The target was the bacterial ribonuclease P protein component.

Target sequence: MAAQARGRRLSTPHFGLTLAPRPVGSPRLGLVVSRRLGKAVRRNRVKRLLREYFRRHRALLPPADIIIVARKGAAALSYGEVQAELNRLLLPRARSGEGEKT

Starting nanobody, numbered sequentially like the target: QVQLVESGGGLVQAGGSLRLSCAASGSISSNNVMGWYRQAPGKERELVAAINRGGSTYYADSVKGRFTISRDNAKNTVYLQMNSLKPEDTAVYYCNFEMWLFYGGDIRYKQYWGKGTPVTVSS

In silico complex, binder last:
Amino acid sequence: MAAQARGRRLSTPHFGLTLAPRPVGSPRLGLVVSRRLGKAVRRNRVKRLLREYFRRHRALLPPADIIIVARKGAAALSYGEVQAELNRLLLPRARSGEGEKT
Amino acid sequence: QVQLVESGGGLVQAGGSLRLSCAASGSISSNNVMGWYRQAPGKERELVAAINRGGSTYYADSVKGRFTISRDNAKNTVYLQMNSLKPEDTAVYYCNFEMWLFYGGDIRYKQYWGKGTPVTVSS
Repeated sequence: MAAQARGRRLSTPHFGLTLAPRPVGSPRLGLVVSRRLGKAVRRNRVKRLLREYFRRHRALLPPADIIIVARKGAAALSYGEVQAELNRLLLPRARSGEGEKT
Repeated sequence: QVQLVESGGGLVQAGGSLRLSCAASGSISSNNVMGWYRQAPGKERELVAAINRGGSTYYADSVKGRFTISRDNAKNTVYLQMNSLKPEDTAVYYCNFEMWLFYGGDIRYKQYWGKGTPVTVSS
């Protein structure tokens, strides 16, 4: 946690994200879903949605340890809402035209 | 700096096939993602397919089963095989190259685009 806190920190209304570099290697997902977010069924649903997002977008994700902390309200989100929030931070190509053309 | 050279676009009848190619050169990191976006008139640019250096792929739902992305890591070249083309696939297709650079605790993102290659699928 301390080493990951020194990586790039990003947030959305319902998730906190920490990216710790892996200069060589595949992206890896870590999840933190507190018991304070609700009953086990709701927490497991949040975990399932985040794992599905990761599985579907693995090819697009930065080569980092990606730690996602679910925040208040996350359990009420649909998959589409999870995807929209995470894409804004993890898939900058979807939000930005920045970068050099050849 | 990274330069991208695209080829393979054109006019094709519905049901036909095209193969797009894009070669990247320059200062290329070991961790990169190559792919294709497309933009039809009056529509937003959308991600079509992407492939990382390890071979993991992503496809938009609209092209799954019809398009295949592949890459040659030694040549830093990405290919998009487009089969069973539909008029709805008509767009300018842009090669995309992106890489992540890590410096201590910093993460930098670099993204490069091809000039675009028009694809027209006639009915």

Every structure and binding outcome described here was computed, and none was measured.

## Step 1: Position 102

Tyrosine in place of Phe102, in the nanobody's CDR3, left predicted affinity essentially unchanged. Phenylalanine had rested against target Pro21 and Pro63, whereas tyrosine lay against Pro21 and Pro23 and hydrogen-bonded to the Pro63 backbone. Either aromatic ring apparently suited these prolines, and the starting design remained the parent sequence.

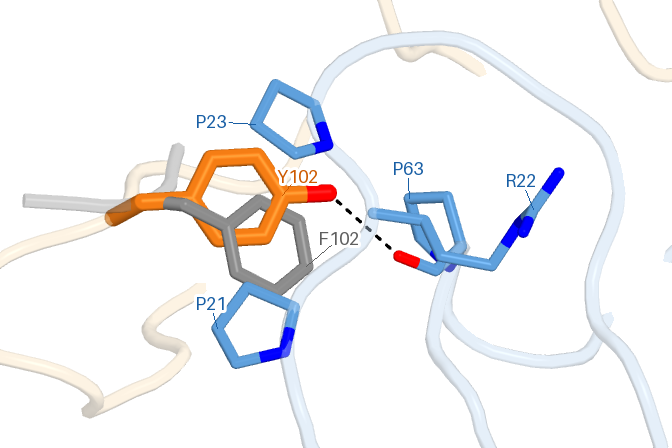
Tyrosine in place of Phe102 near target Pro21, Pro23 and Pro63, with the old side chain gray, the new one orange and target residues blue. These views use one predicted model apiece and draw its polar contacts as dashes; a bond that most other predictions lack is treated as absent in the text.

## Step 2: Position 52

Valine in place of Asn52, in CDR2, ranked far worse. Asparagine had only grazed target Arg58 and Ala59, yet with valine the nanobody could not be placed reliably. Such slight contacts did not explain the loss.

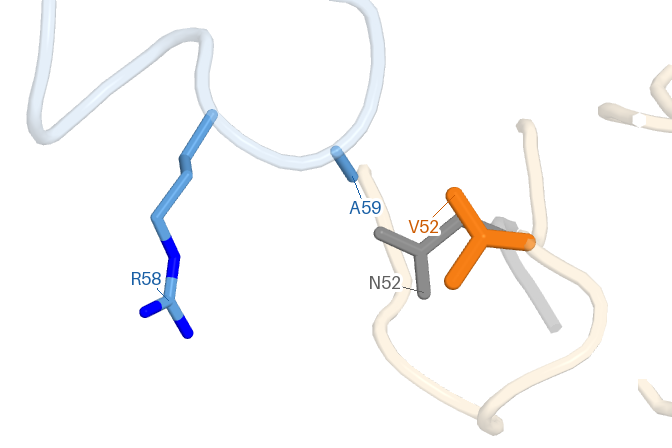
Valine in place of Asn52, beside target Arg58 and Ala59.

## Step 3: Position 52

Methionine in place of Asn52 was predicted to weaken binding greatly. The light contact with target Arg58 and Ala59 again gave way to an uncertain binding mode. Since methionine is flexible and unbranched, valine's branching was unlikely to be the whole problem.

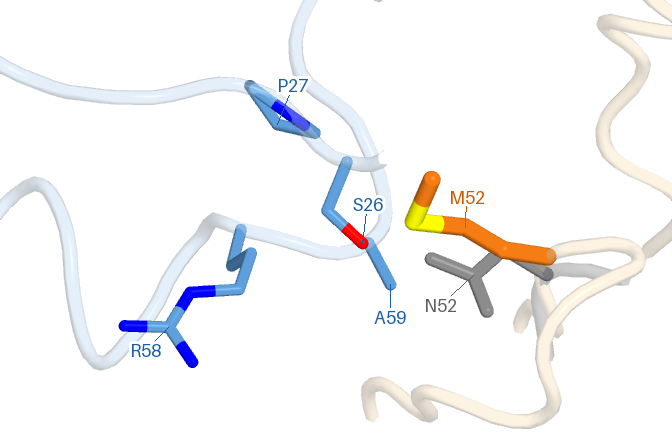
Methionine in place of Asn52, with target Ser26, Pro27, Arg58 and Ala59.

## Step 4: Position 53

Serine in place of Arg53, in CDR2, ranked better and entered the parent sequence. Neither side chain touched the target consistently, but nanobody Asn31 gained a hydrogen bond to the target's Gly25 backbone, and nanobody Asn52 settled against target Ala59. The benefit seemed indirect, perhaps reflecting the removal of a long, positive side chain from the vicinity of an arginine-rich target.

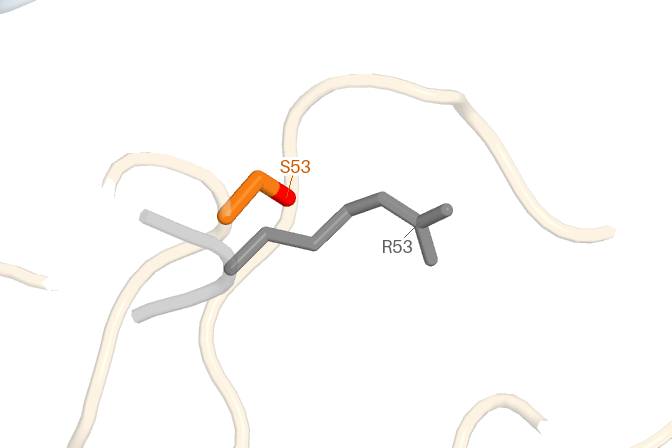
Serine in place of Arg53, with no target residue near enough to be drawn.

## Step 5: Position 107

Leucine in place of Ile107, in CDR3, performed much like the parent sequence in silico and was not retained. Isoleucine had contacted target Pro21, and leucine reached Pro63 as well. Nanobody Glu98 and Phe102 gained contacts with target Arg93 and Arg22, respectively, while the Asn31 bond to target Gly25 and the Trp100 contact with target Leu61 disappeared. These changes may have offset one another.

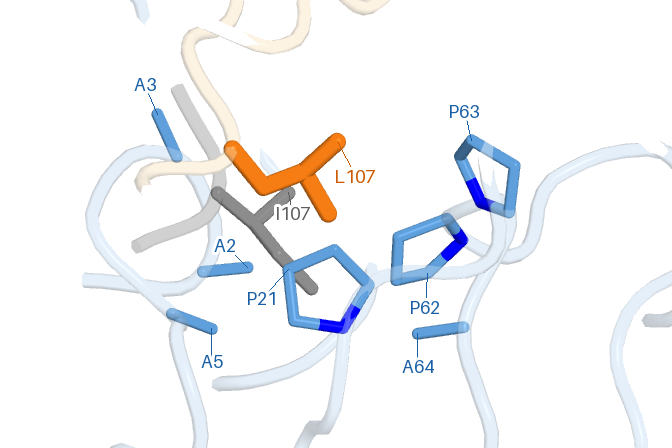
Leucine in place of Ile107, near target Pro21, Pro62, Pro63 and Ala64.

## Step 6: Position 105

Histidine in place of Gly105, in CDR3, was predicted to be harmless but offered no advantage. Glycine had merely brushed target Arg6, Gly7 and Pro21. Histidine leaned on Arg6 and hydrogen-bonded to its backbone, but this was not enough to displace the parent sequence.

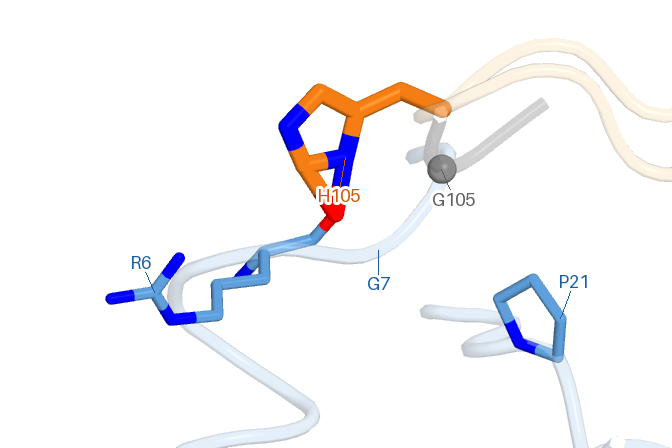
Histidine in place of Gly105, with target Arg6, Gly7 and Pro21.

## Step 7: Position 105

With threonine in place of Gly105, predicted affinity held steady. Threonine made fuller contact with target Arg6 than glycine had, while the nanobody's framework Tyr37 lost contact with target Arg93. The loop evidently tolerated a branched residue here, though glycine was kept.

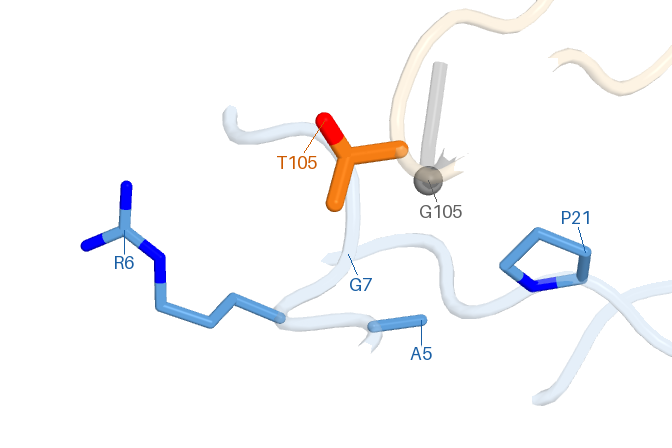
Threonine in place of Gly105, near target Ala5, Arg6, Gly7 and Pro21.

## Step 8: Position 106

Asparagine in place of Asp106, in CDR3, ranked about level with the parent sequence, which stood. Neither residue formed a lasting contact with the target, so the negative charge appeared dispensable despite the target's many arginines.

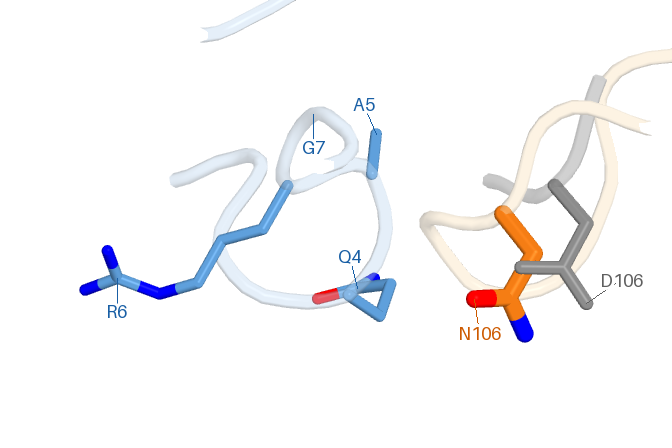
Asparagine in place of Asp106, with target Gln4, Ala5, Arg6 and Gly7.

## Step 9: Position 58

Proline in place of Tyr58, at the end of CDR2, underperformed severely in silico. Tyrosine had lain against His57 and Leu60 in a target helix, and the variant yielded no dependable arrangement of the complex. Proline removed the aromatic surface and, lacking a backbone amide hydrogen, may also have distorted the nanobody's strand.

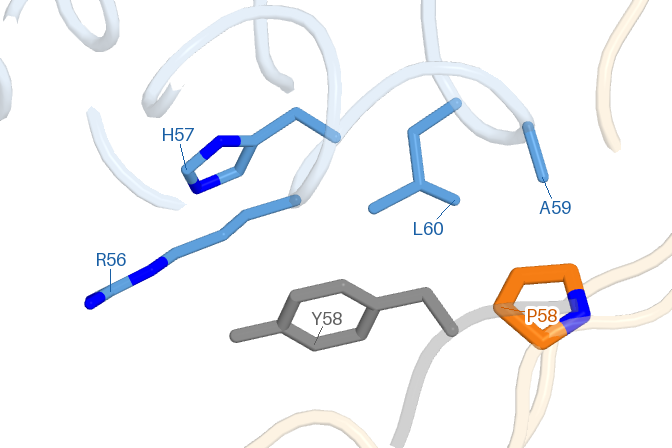
Proline in place of Tyr58, beside target Arg56, His57, Ala59 and Leu60.

## Step 10: Position 102

Predicted affinity decreased with threonine in place of Phe102. In the parent sequence the ring covered target Pro21, Pro23 and Pro63, but threonine held none of them, and nanobody Asn31 lost its bond to target Gly25. Together with the tolerance of tyrosine, this suggested that a broad aromatic face was needed to span the prolines.

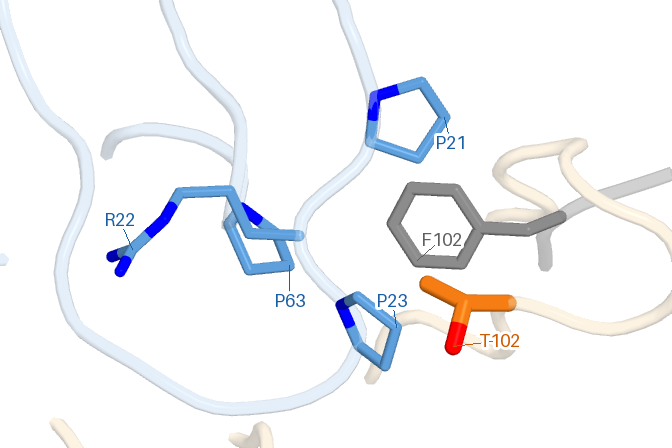
Threonine in place of Phe102, with target Pro21, Arg22, Pro23 and Pro63.

## Step 11: Position 105

Tryptophan in place of Gly105 made no appreciable difference to the ranking and was not adopted. Where glycine had made only glancing contact, the indole spread over target Arg6, Gly7, Ala20 and Pro21. Covering more of this surface did not in itself improve the prediction.

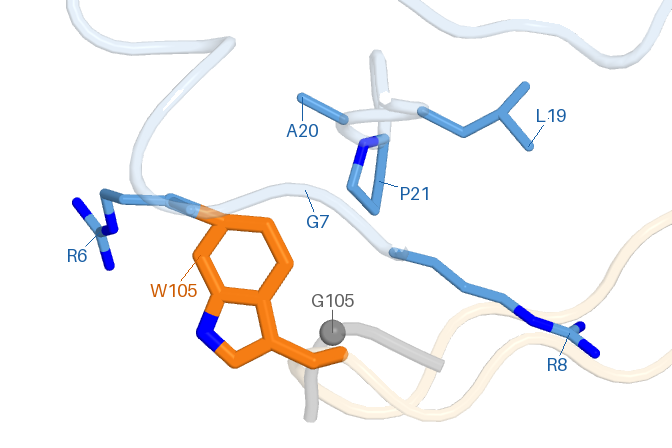
Tryptophan in place of Gly105, near target Arg6, Gly7, Ala20 and Pro21.

## Step 12: Position 105

Asparagine in place of Gly105 was predicted to be neutral, leaving the parent sequence as it was. Like glycine, it only skimmed the target, here at Arg6, Gly7 and Arg8, while nanobody Ile107 exchanged target Pro21 for Arg8. The position thus appeared indifferent to both size and polarity.

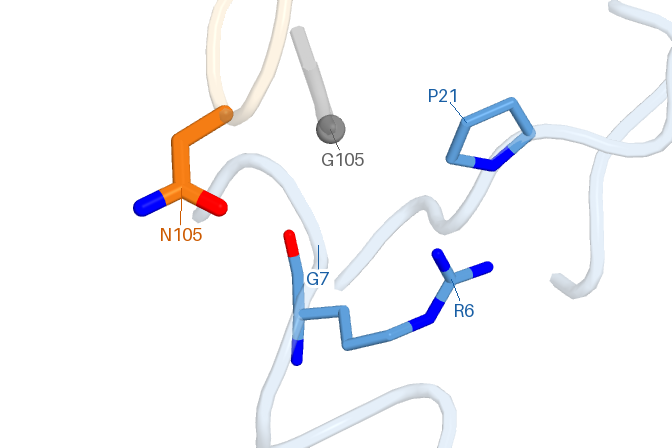
Asparagine in place of Gly105, with target Arg6, Gly7 and Pro21.

## Step 13: Position 52

Tyrosine in place of Asn52 was predicted to be very harmful. Asparagine now sat against target Ala59, and the variant had no trustworthy docked position. Branched, flexible and aromatic replacements had all failed, which suggested that the compact polar amide mattered, possibly for the shape of CDR2.

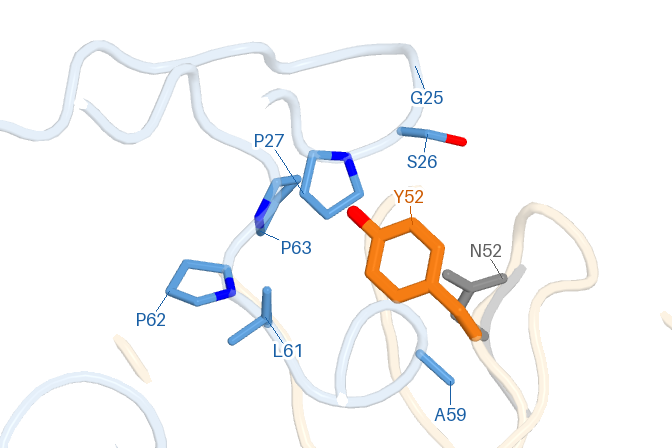
Tyrosine in place of Asn52, overlaid on the earlier design's pose near target Pro27, Ala59, Leu61 and Pro63.

## Step 14: Position 107

Methionine in place of Ile107 outperformed the parent sequence in silico and was carried forward. It added target Pro63 to isoleucine's contact with Pro21, and the nanobody shifted on the target. Its Tyr37 moved from target Arg93 to Ala94, its Phe102 reached target Arg22, and its Asn31 lost the bond to target Gly25. Leucine had touched the same prolines without benefit, so these contacts alone did not explain the gain. Methionine's longer, unbranched chain may have allowed a better fit.

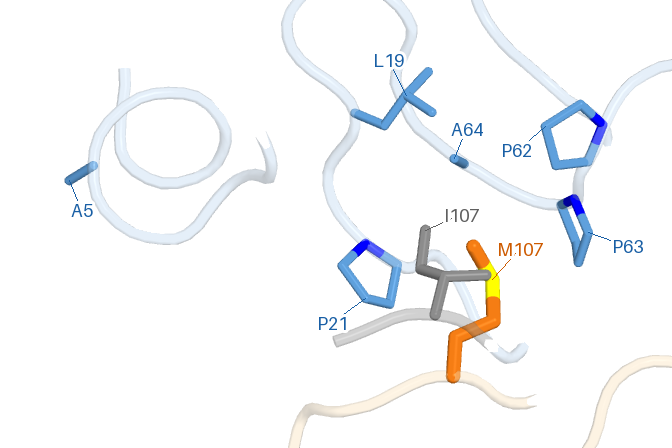
Methionine in place of Ile107, among target Leu19, Pro21, Pro62, Pro63 and Ala64.

## Step 15: Position 100

Phenylalanine in place of Trp100, in CDR3, ranked worse. Tryptophan had spanned target Leu61, Pro62 and Pro63, whereas phenylalanine reached only the prolines. A new contact between nanobody Met107 and target Pro62 did not compensate, and the larger indole probably covered this nonpolar loop more completely.

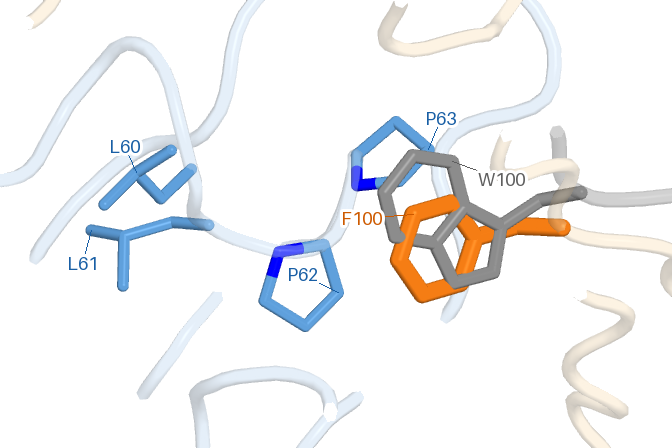
Phenylalanine in place of Trp100, beside target Leu60, Leu61, Pro62 and Pro63.

## Step 16: Position 58

Leucine in place of Tyr58 was predicted to weaken binding. It kept tyrosine's contact with target Leu60 but not that with His57, and nanobody Leu47 and Tyr37 lost target Leu60 and Ala94, respectively. Hydrophobicity alone seemed insufficient, since neither leucine nor proline could stand in for the ring.

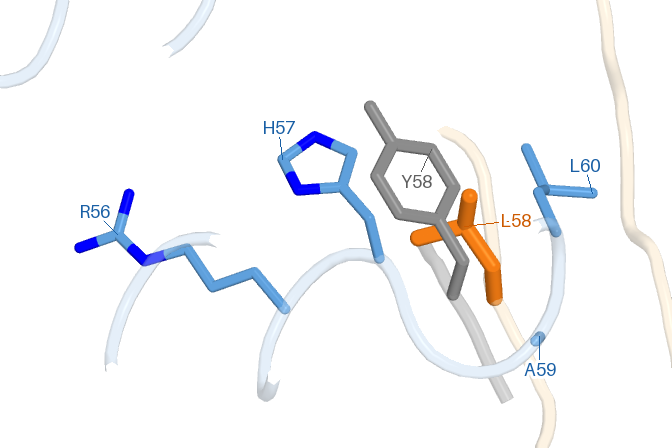
Leucine in place of Tyr58, with target Arg56, His57, Ala59 and Leu60.

## Step 17: Position 98

Predicted affinity increased with valine in place of Glu98, in CDR3, and the edit was kept. Glutamate had formed a salt bridge with target Arg93 in the starting design, but in the parent sequence it contacted only Pro92, as did valine. A nonpolar side chain plausibly suited that proline better than an unpaired carboxylate. Nanobody Met107 also gained target Pro62 and Ala64, although Trp100 lost target Leu61.

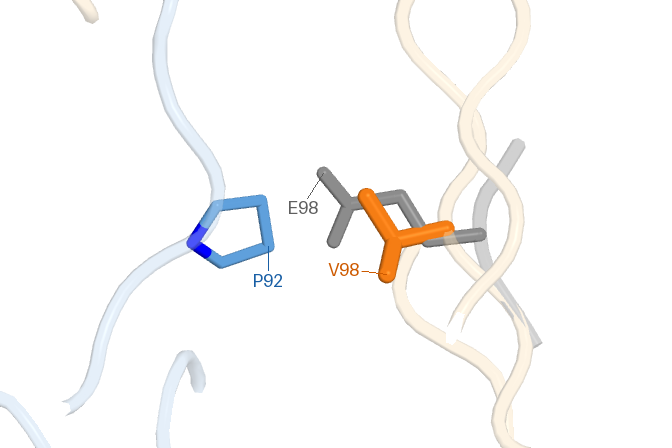
Valine in place of Glu98, next to target Pro92.

## What the predictions favored

The best design combined serine in place of Arg53, valine in place of Glu98 and methionine in place of Ile107. It ranked far better than the starting design, although its interface was predicted with only moderate confidence.

Final sequence: QVQLVESGGGLVQAGGSLRLSCAASGSISSNNVMGWYRQAPGKERELVAAINSGGSTYYADSVKGRFTISRDNAKNTVYLQMNSLKPEDTAVYYCNFVMWLFYGGDMRYKQYWGKGTPVTVSS

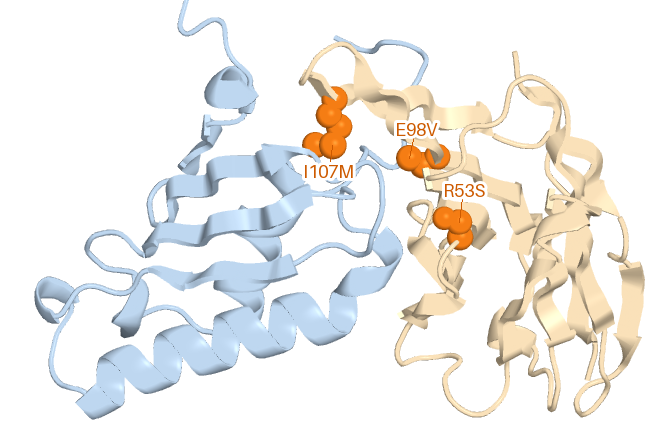
The whole final complex, with the target pale blue, the nanobody pale orange and side chains differing from the start as orange spheres.

The predictions favored nonpolar coverage of the target's proline-rich surface. On the nanobody, this meant tryptophan at 100 against target Pro62 and Pro63, phenylalanine or tyrosine at 102 across the Pro21 to Pro23 segment, methionine at 107 against Leu19, Pro21, Pro62 and Ala64, and valine at 98 against Pro92. At the target helix, they favored tyrosine at 58 against His57 and Leu60, and asparagine at 52 beside Ala59. Other modelled contacts, including the salt bridge from nanobody Asp61 to target Arg56, were not probed by any edit.

Nanobody positions 105 and 106 tolerated every replacement tried without predicted gain. The features to avoid, according to the predictions, were smaller side chains at 58, 100 or 102, hydrophobic replacements at 52, and charges without a steady partner at 53 and 98.